The target is a fibronectin type-III domain-containing protein from Odoribacteraceae.

Target sequence: MKKKCLLLICLGIWACEDIFEKDIRHKQVDVLAPPSGLETTRTTLTFVWNPLKGASDYRLIVVSPAFKWIESYLLDTVVETCRFTLDLPEGEYEWTVRGLNSAYESRDTISFFRVISPEEGGTEP

Starting nanobody, numbered sequentially along the chain: QVQLQESGGGLVQPGGSLRLSCAASGSVSSFIYVGWYRQPPGKQREWVATIVIGDQIYYADSVKGRFAISRDNAKNTVYLQMNDLKPEDTAVYYCNALDGMTKSWGQGTQVTVSS

Predicted complex (target, then binder):
């Protein structure tokens, strides 16, 4: 966590990082990988997104098969990077990422993909 | 901040091939993400191909089977091999990279496919 505190000499008040945080609630994180709608035989996937100005952290959630009817939570974590690697069995998945700072959260970006068996992978290049 | 420079564009006939290069001033082995994008005349920039850390590779449907992305860590360069080129592949091609928390774009290279 990066703390930036200003000391206001006349008042003796600490100005903490939260006072200077950008309001990112109207923004969304741009997802880079995997592409939404992917069907893959790969069981190790690296999730990648663009940095969001004003975010210091990101909350990444992966569920199966979908957020509308969650059968499994595969991941719910906060990271300071723009990537995360996860091993996933065959199945259908949705995932989301949002930017965080000490005061605000951005909106979710929801993507979906499938991990399929090698017998089905004949449609994947 | 890493600097990126595309090269290898040019004029080619339909069915021909070109290899684009995205040369980096830093180590490409540490890049989380490298993407190729293109902007056709009068159209919005569109995604073409991606290589992520761990060599996970993805392609847009319009280029699958014709284009191949690769990385040469020794030369600090990412390539886009473009085969069986079509007039609709005509565009300015850009690479971008994510190195930690820093995103960089190249300045672009023109590819023209014309008889």
């Amino acid at each position: 966590m990066k703390k930036k505190c200003l000391l206001l000499i006349c008042l003796g008040i600490w100005a903490c990082e939260d006072i200077f945080e950008k309001d990112i609630r109207h923004k969304q994180v741009d997802v880079l990988a995997p592409p939404s709608g992917l069907e893959t035989t790969r069981t190790t996937l690296t999730f990648v997104w663009n940095p969001l100005k004003g975010a210091s952290d990101y909350r990444l959630i992966v569920v199966s098969p979908a957020f509308k009817w969650i059968e499994s939570y595969l991941l719910d974590t906060v990271v300071e990077t723009c990537r995360f690697t996860l091993d996933l069995p065959e199945g259908e998945y949705e995932w989301t990422v949002r930017g965080l700072n000490s005061a605000y959260e951005s909106r979710d970006t929801i993507s979906f993909f499938r991990v399929i068996s090698p017998e089905e992978g004949g449609t994947e290049p | 901040q890493v600097q990126l420079q595309e090269s290898g564009g040019g004029l080619v006939q339909p069915g021909g091939s070109l290899r684009l290069s995205c040369a980096a001033s830093g180590s490409v082995s540490s890049f989380i993400y490298v993407g190729w994008y293109r902007q056709p005349p009068g159209k919005q920039r569109e995604w073409v191909a991606t290589i992520v850390i761990g060599d996970q590779i993805y392609y847009a449907d319009s280029v699958k089977g014709r284009f191949a992305i690769s990385r040469d860590n020794a030369k600090n360069t990412v390539y886009l091999q473009m085969n069986d080129l079509k007039p609709e592949d005509t565009a300015v091609y850009y690479c971008n990279a994510l190195d930690g928390m820093t995103k960089s774009w190249g300045q672009g290279t023109q590819v023209t496919v014309s008889s």

All structures and binding changes described here are computational predictions, not measurements.

## Design 1: G54Y+D55E+G100N

The starting nanobody is the first reference. Its Gly54 and Asp55, in CDR2, graze target Arg42, while Gly100 in CDR3 grazes target Cys82.

Substituting all three is predicted to impair binding severely, and the model finds no reliable bound arrangement. Glycine takes little room and permits unusual backbone angles, so losing it may strain either loop.

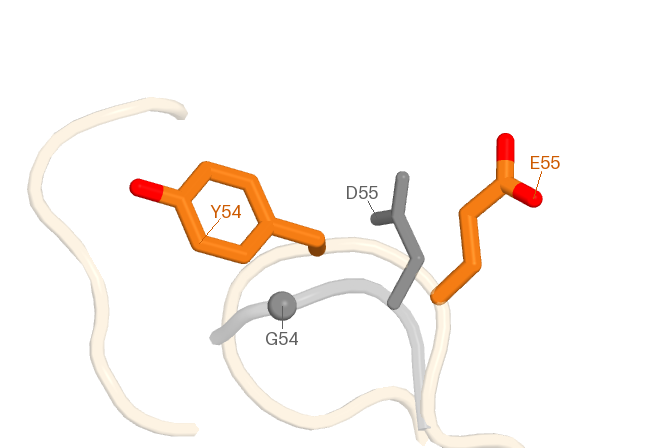
G54Y and D55E, with no target residue near enough to draw; close-ups show old side chains in gray, new ones in orange and target residues in blue. The close-ups each come from a single predicted structure, whose polar contacts are dashed; the text goes by what most predictions agree on, which may be fewer bonds.

## Design 2: Y33P+I53G+D55T

Tyr33 in CDR1 rests against target Leu32 and Val48, Ile53 in CDR2 leans on target Arg83, and Asp55 lies at the edge of the interface.

This combination is predicted to diminish binding sharply. No trustworthy complex emerges, perhaps because proline and glycine remove nonpolar surface while also changing how the backbone can bend.

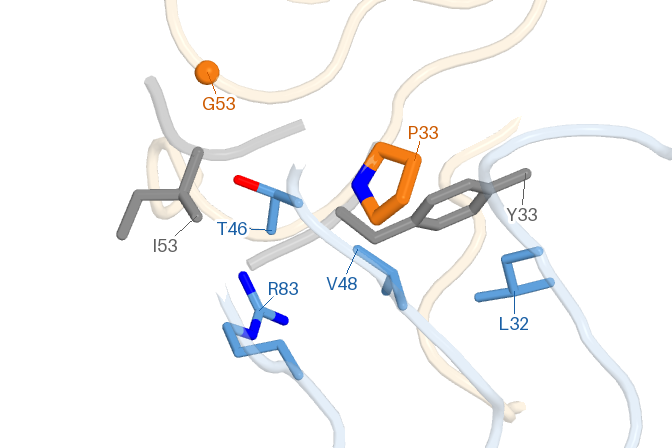
Y33P and I53G, with target Leu32, Thr46, Val48 and Arg83.

## Design 3: I32Y+G54T+Q56Y

Ile32 in CDR1 contacts target Val48 and Arg83, and Gly54 skims target Arg42. Gln56 in CDR2 nestles against target Arg42, Leu45 and Thr46, hydrogen-bonding to Thr46 and the backbone of Thr44.

The set is predicted to impair binding greatly, leaving the nanobody's placement uncertain. Tyrosine probably cannot reproduce glutamine's hydrogen bonds in the same space, though the other substitutions may also contribute.

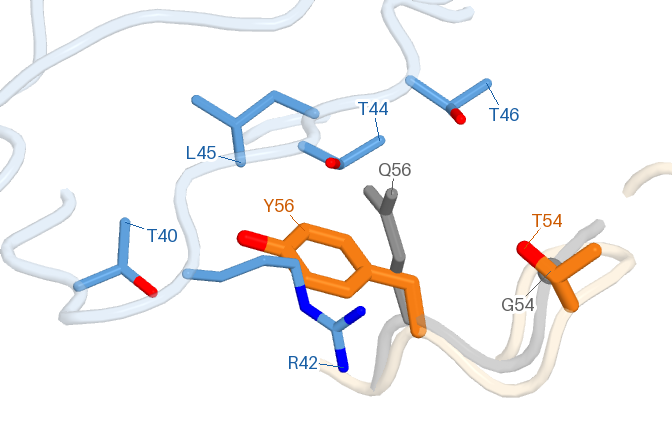
Q56Y and G54T, with target Arg42, Thr44, Leu45 and Thr46.

## Design 4: Y33N+I53F+G100S

Tyr33 covers target Leu32 and Val48, Ile53 meets target Arg83, and Gly100 only brushes target Cys82.

These substitutions are predicted to diminish binding substantially, with no dependable complex to inspect. One possible cause is that small, polar asparagine makes a poor cover for the nonpolar patch beneath the tyrosine ring.

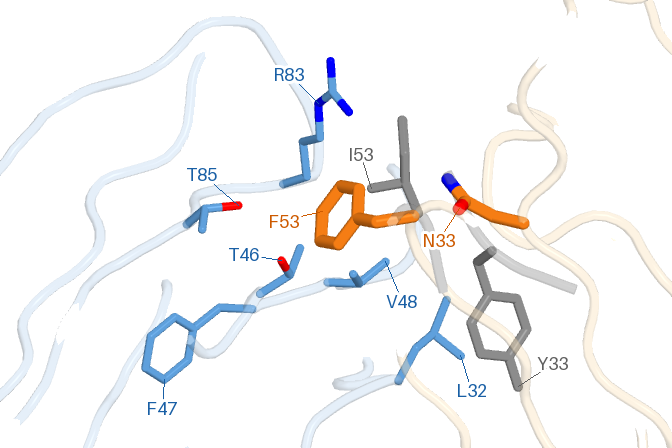
I53F and Y33N, with target Leu32, Val48 and Arg83.

## Design 5: Q56E+Y58W+K103R

Gln56 hydrogen-bonds to target Thr44 and Thr46 beside Arg42. Tyr58 in CDR2 lies across target Ala33, Pro34, Pro35 and Leu38, and Lys103 in CDR3 hydrogen-bonds to target Asn50.

Together the changes are predicted to improve binding, and this design becomes the reference. Glu56 keeps hydrogen bonds to target Thr46 and adds a salt bridge to Arg42. Trp58 spreads over target Pro35, Leu38, Thr40, Arg42 and Leu45. Arg103 trades the Asn50 bond for a salt bridge with target Asp30 and contact with Leu32. Paired charges and a broader ring plausibly explain the gain, although their shares cannot be separated.

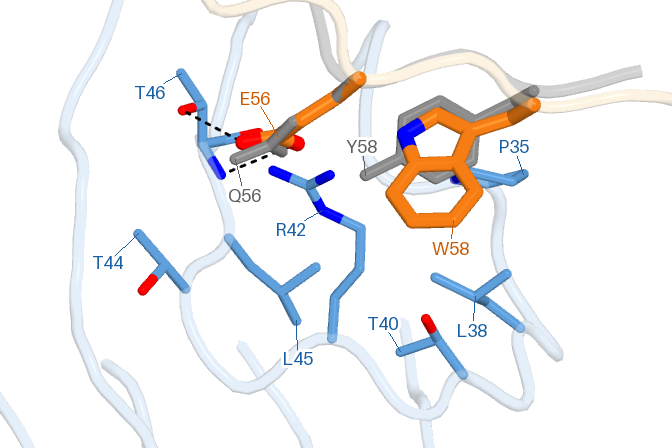
Y58W and Q56E, with target Pro35, Leu38, Arg42, Leu45 and Thr46.

## Design 6: V52I+G54T+L98Y

In the new reference, Val52 in CDR2 sits against target Thr46 and Val48, Gly54 grazes target Arg42, and Leu98 in CDR3 touches target Pro51 and Cys82.

Enlarging all three is predicted to impair binding heavily. The model cannot place the nanobody with confidence, which may reflect crowding where the surfaces already meet.

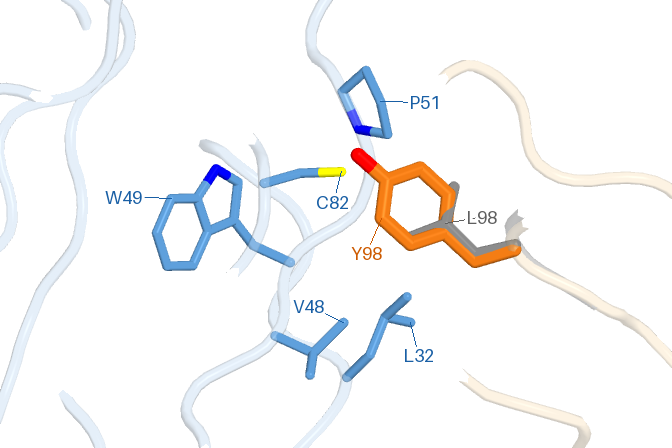
L98Y, with target Leu32, Val48, Pro51 and Cys82.

## Design 7: I53V+D55L+L98S

Ile53 rests on target Arg83, Asp55 hardly reaches target Arg42, and Leu98 lies against target Pro51 and Cys82.

The trio is predicted to boost binding, so it is carried forward as the reference. The nanobody shifts: Ser98 hydrogen-bonds to target Asn50 and touches Leu32, Leu55 settles on target Thr46, and Val53 has no stable partner. Binder Trp47 gains target Leu38 and Trp58 gains Pro34, while binder Ile32 and Val52 loosen their contacts. A small polar residue at 98 and a nonpolar one at 55 may favor this new seating, even though it brings binder Asp61 near the like-charged target Glu39.

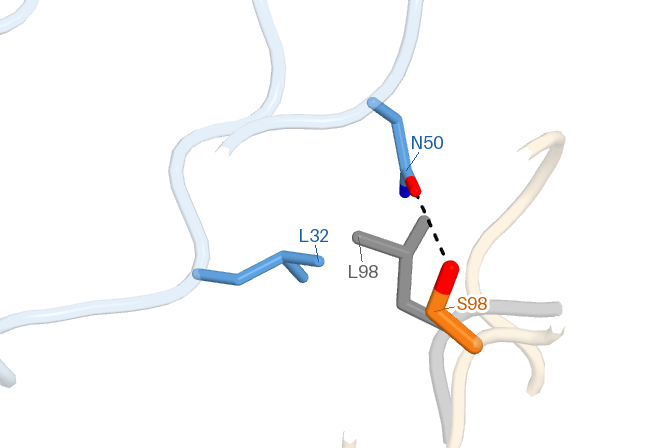
L98S, with target Leu32 and Asn50.

## Design 8: S98Y+G100Y+M101F

All three sites are in CDR3. Ser98 hydrogen-bonds to target Asn50, Gly100 skims target Asn50 and Pro51, and Met101 rests on that proline.

Installing aromatic rings here is predicted to diminish binding drastically, and no credible complex results. The loop probably lacks room for so much bulk, and the serine's hydrogen bond is likely forfeited.

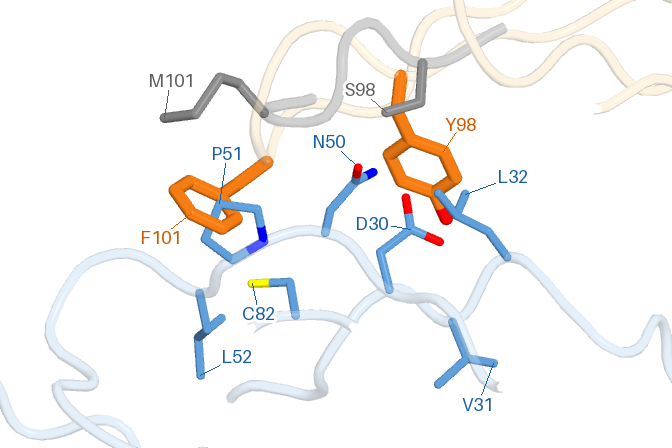
S98Y and M101F, with target Leu32, Asn50 and Pro51.

## Design 9: L55K+I57Y+R103K

Leu55 contacts target Thr46, and Ile57 in CDR2 just reaches target Pro125. Arg103 forms a salt bridge with target Asp30 and a hydrogen bond to the backbone of Val31.

The combination is predicted to impair binding strongly, with no reliable placement. Lys103 preserves the positive charge but lacks arginine's broad hydrogen-bonding group, while Lys55 puts a charge where leucine offered nonpolar contact. Either could matter.

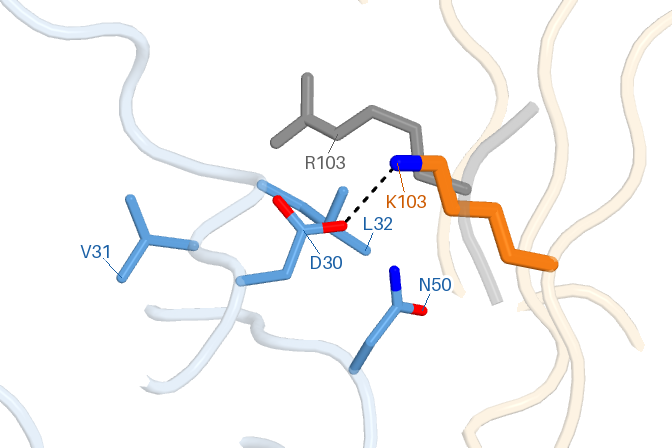
R103K, with target Asp30, Val31, Leu32 and Asn50.

## Design 10: Y33M+G100M+M101V

Tyr33 leans on target Leu32, Gly100 lightly touches target Asn50 and Pro51, and Met101 lies against Pro51.

This set is predicted to diminish binding considerably. Met33 still meets target Leu32, but Met100 makes only glancing contacts and Val101 no longer rests on Pro51. Binder Trp58 also exchanges target Pro34 and Leu45 for Ala33, suggesting that the disturbance spreads across the interface.

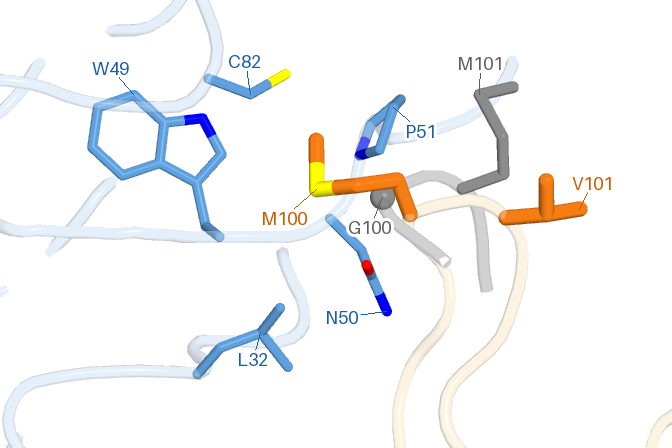
G100M and M101V, with target Trp49, Asn50, Pro51 and Cys82.

## Design 11: I32V+W58Y+M101Y

Ile32 now only brushes target Leu32, Val48 and Arg83. Trp58 covers target Pro34, Pro35, Leu38 and Leu45, and Met101 touches target Pro51.

The substitutions are predicted to impair binding, though less than in design 10. Tyr58 keeps target Pro35 and Leu38 but loses Pro34 and Leu45, Tyr101 merely skims target Asn50 and Pro51, and Val32 has no lasting contact. Reduced nonpolar coverage is the likely cost.

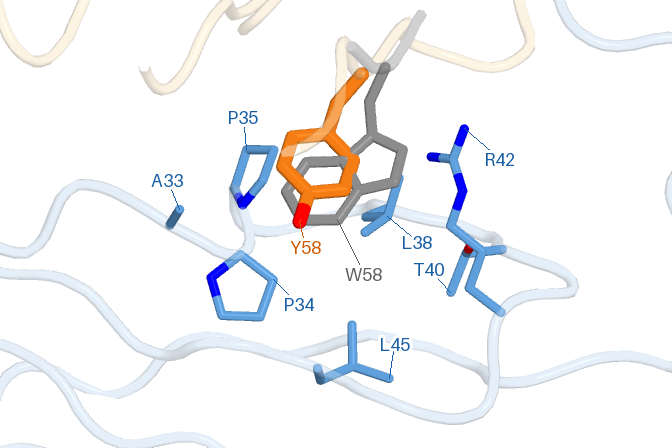
W58Y, with target Pro34, Pro35, Leu38 and Leu45.

## Design 12: W58Y+M101D+R103E

Trp58 spans the target's proline and leucine patch, Met101 meets target Pro51, and Arg103 pairs with target Asp30.

Changing them together is predicted to diminish binding steeply, and the model settles on no convincing complex. Besides shrinking the ring at 58, the design makes CDR3 more negative near target Asp30, probably turning attraction into repulsion.

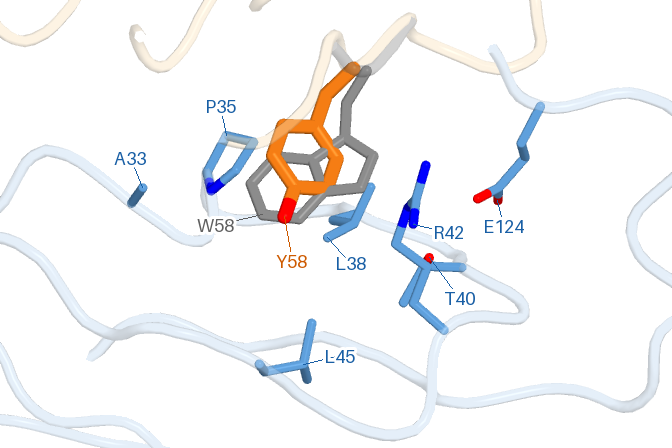
W58Y, with target Pro35, Leu38, Arg42 and Leu45.

## Design 13: Y33D+I57V+R103E

Tyr33 contacts target Leu32, Ile57 grazes target Pro125, and Arg103 holds target Asp30 and the Val31 backbone.

These changes are predicted to impair binding profoundly. With no reliable structure, the cause must be inferred: Asp33 would bring a charge to a nonpolar contact, and Glu103 would face another acid.

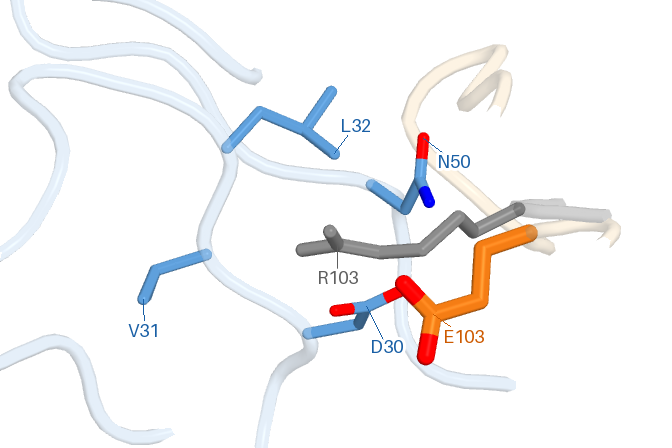
R103E, with target Asp30, Val31, Leu32 and Asn50.

## Design 14: V52Y+S98V+R103N

Val52 lightly touches target Ala33 and Val48. Ser98 and Arg103 provide CDR3's polar links to target Asn50 and Asp30, respectively.

The design is predicted to diminish binding by a wide margin, and its bound position is unresolved. Valine has no hydroxyl and asparagine no charge, so both links are probably lost, while Tyr52 may add crowding.

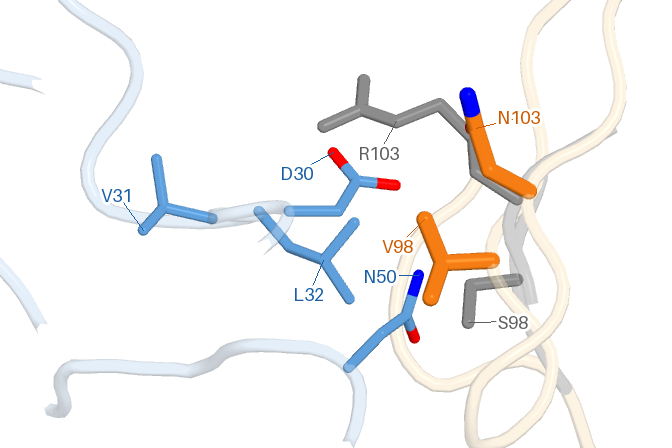
R103N and S98V, with target Asp30, Val31, Leu32 and Asn50.

## Design 15: G100E+T102A+R103P

In CDR3, Gly100 and Thr102 both brush target Asn50, and Arg103 bonds to target Asp30 and Val31.

Replacing them is predicted to impair binding severely. The nanobody docks differently, with Glu100 grazing target Arg83, Pro103 grazing target Trp49 and Cys82, and Ala102 making no consistent contact. Proline cannot form arginine's bonds and restricts the backbone, which may help explain the move.

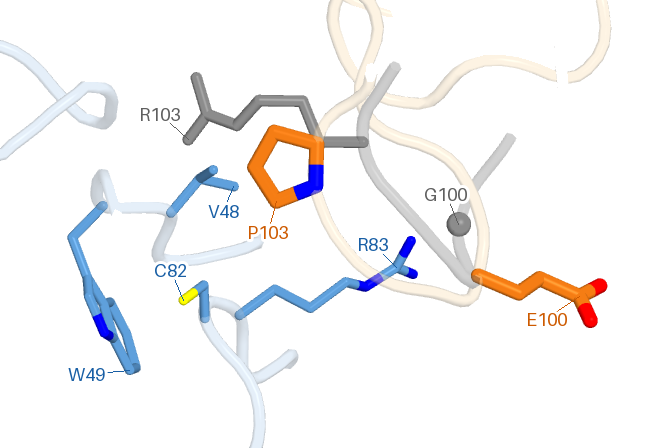
R103P and G100E, with target Val48, Trp49, Cys82 and Arg83.

## Design 16: I32H+V52I+R103K

Ile32 and Val52 make only faint contacts around target Val48, whereas Arg103 is salt-bridged to target Asp30.

Although two of these substitutions are conservative, the set is predicted to diminish binding greatly. Ile52 presses on target Leu32, Ala33 and Val48, and His32 skims Leu32. Lys103 keeps the hydrogen bond to target Val31 but not the salt bridge. Binder Trp58 loses target Pro34 and Leu45, and Ser98 loses Leu32, so the added packing apparently fails to repay what is displaced.

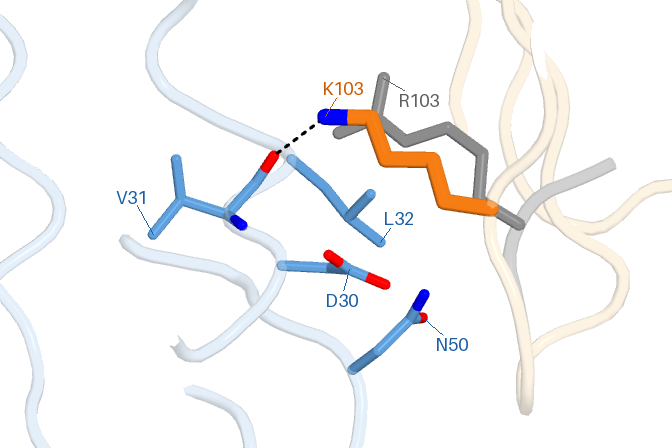
R103K, with target Asp30, Val31, Leu32 and Asn50.

## Design 17: I32V+Y33F+R103E

Ile32 sits at the margin of the interface, Tyr33 rests on target Leu32, and Arg103 offsets the charge of target Asp30.

The combination is predicted to impair binding sharply, yielding no dependable complex. The CDR1 changes are chemically mild, which makes charge reversal at 103 the leading suspect, though it is never tested alone.

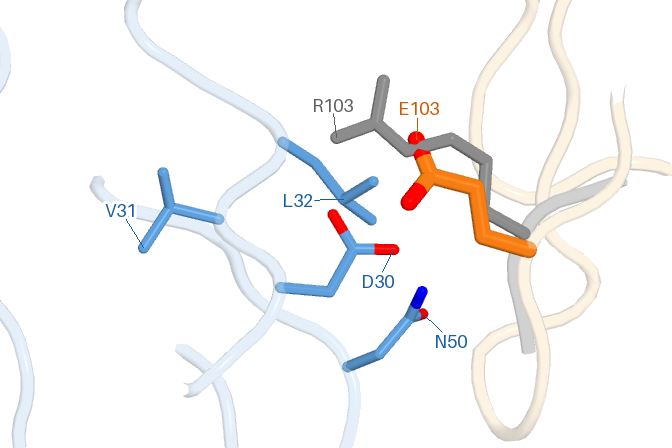
R103E, with target Asp30, Val31, Leu32 and Asn50.

## Design 18: L55P+S98F+R103I

Leu55 lies on target Thr46, Ser98 hydrogen-bonds to target Asn50, and Arg103 engages target Asp30 and Val31.

This trio is predicted to diminish binding heavily, and the nanobody cannot be reliably positioned. Phenylalanine and isoleucine side chains cannot supply those polar bonds, and proline may distort CDR2.

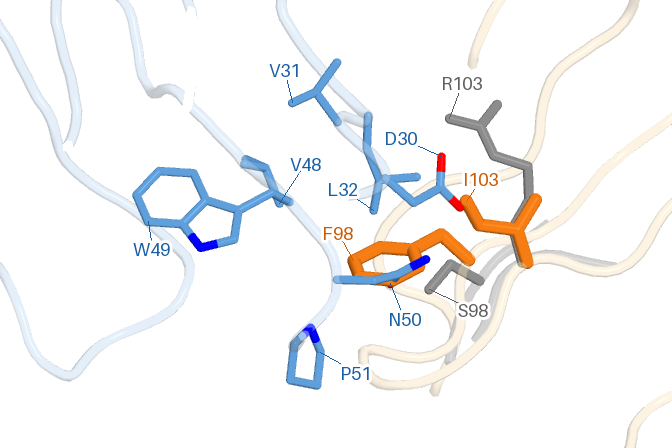
R103I and S98F, with target Asp30, Val31, Leu32 and Asn50.

## Design 19: I32T+T50S+R103S

Ile32 grazes target Leu32, Val48 and Arg83, Thr50 in CDR2 brushes target Pro35, and Arg103 reaches target Asp30.

Moving to smaller, hydroxyl-bearing residues is predicted to impair binding substantially, with no trustworthy arrangement found. Ser103 is uncharged and probably too short to replace arginine's contacts.

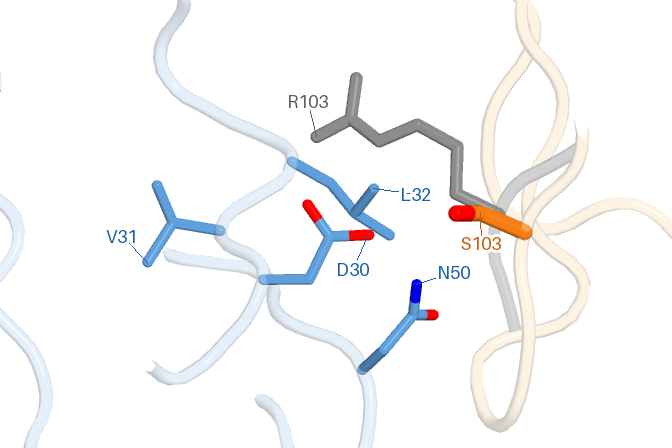
R103S, with target Asp30, Val31, Leu32 and Asn50.

## What the predictions favor

Design 7 is the best overall. It carries I53V+D55L+Q56E+Y58W+L98S+K103R, has a confidently modelled interface, and is predicted to improve binding greatly over the starting nanobody.

Final sequence: QVQLQESGGGLVQPGGSLRLSCAASGSVSSFIYVGWYRQPPGKQREWVATIVVGLEIWYADSVKGRFAISRDNAKNTVYLQMNDLKPEDTAVYYCNASDGMTRSWGQGTQVTVSS

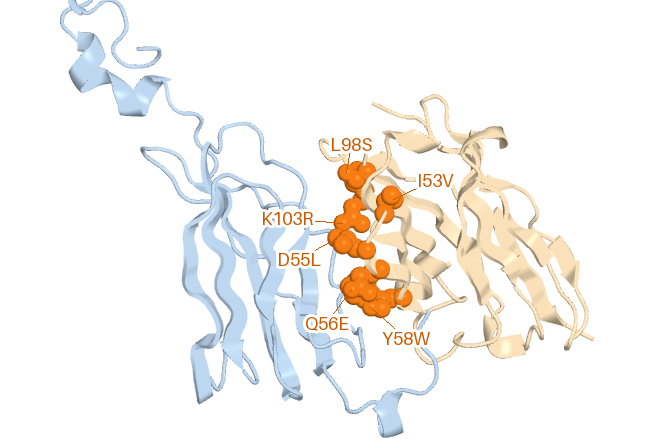
The final complex, with the target in pale blue, the binder in pale orange and the substituted side chains as orange spheres.

The predictions favor a broad nonpolar contact supported by complementary charges. Binder position 58 suits tryptophan, covering target Pro34, Pro35, Leu38 and Leu45 alongside framework Trp47. Further packing comes from binder Tyr33 on target Leu32, Leu55 on Thr46, Tyr59 on Pro125 and Met101 on Pro51.

Among polar contacts, they favor glutamate at binder position 56 facing target Arg42, arginine at 103 facing target Asp30, and a small hydrogen-bonding serine at 98 beside target Asn50. Framework Lys64 adds a salt bridge to target Glu124.

They disfavor acidic residues at binder position 103, aromatic rings at 98, a smaller ring at 58, and loss of Tyr33 or the glycines at 54 and 100. Every design that replaces Arg103 fares far worse, even with lysine. Because substitutions always come in groups, these preferences are inferences about combinations, and no single residue is proven essential.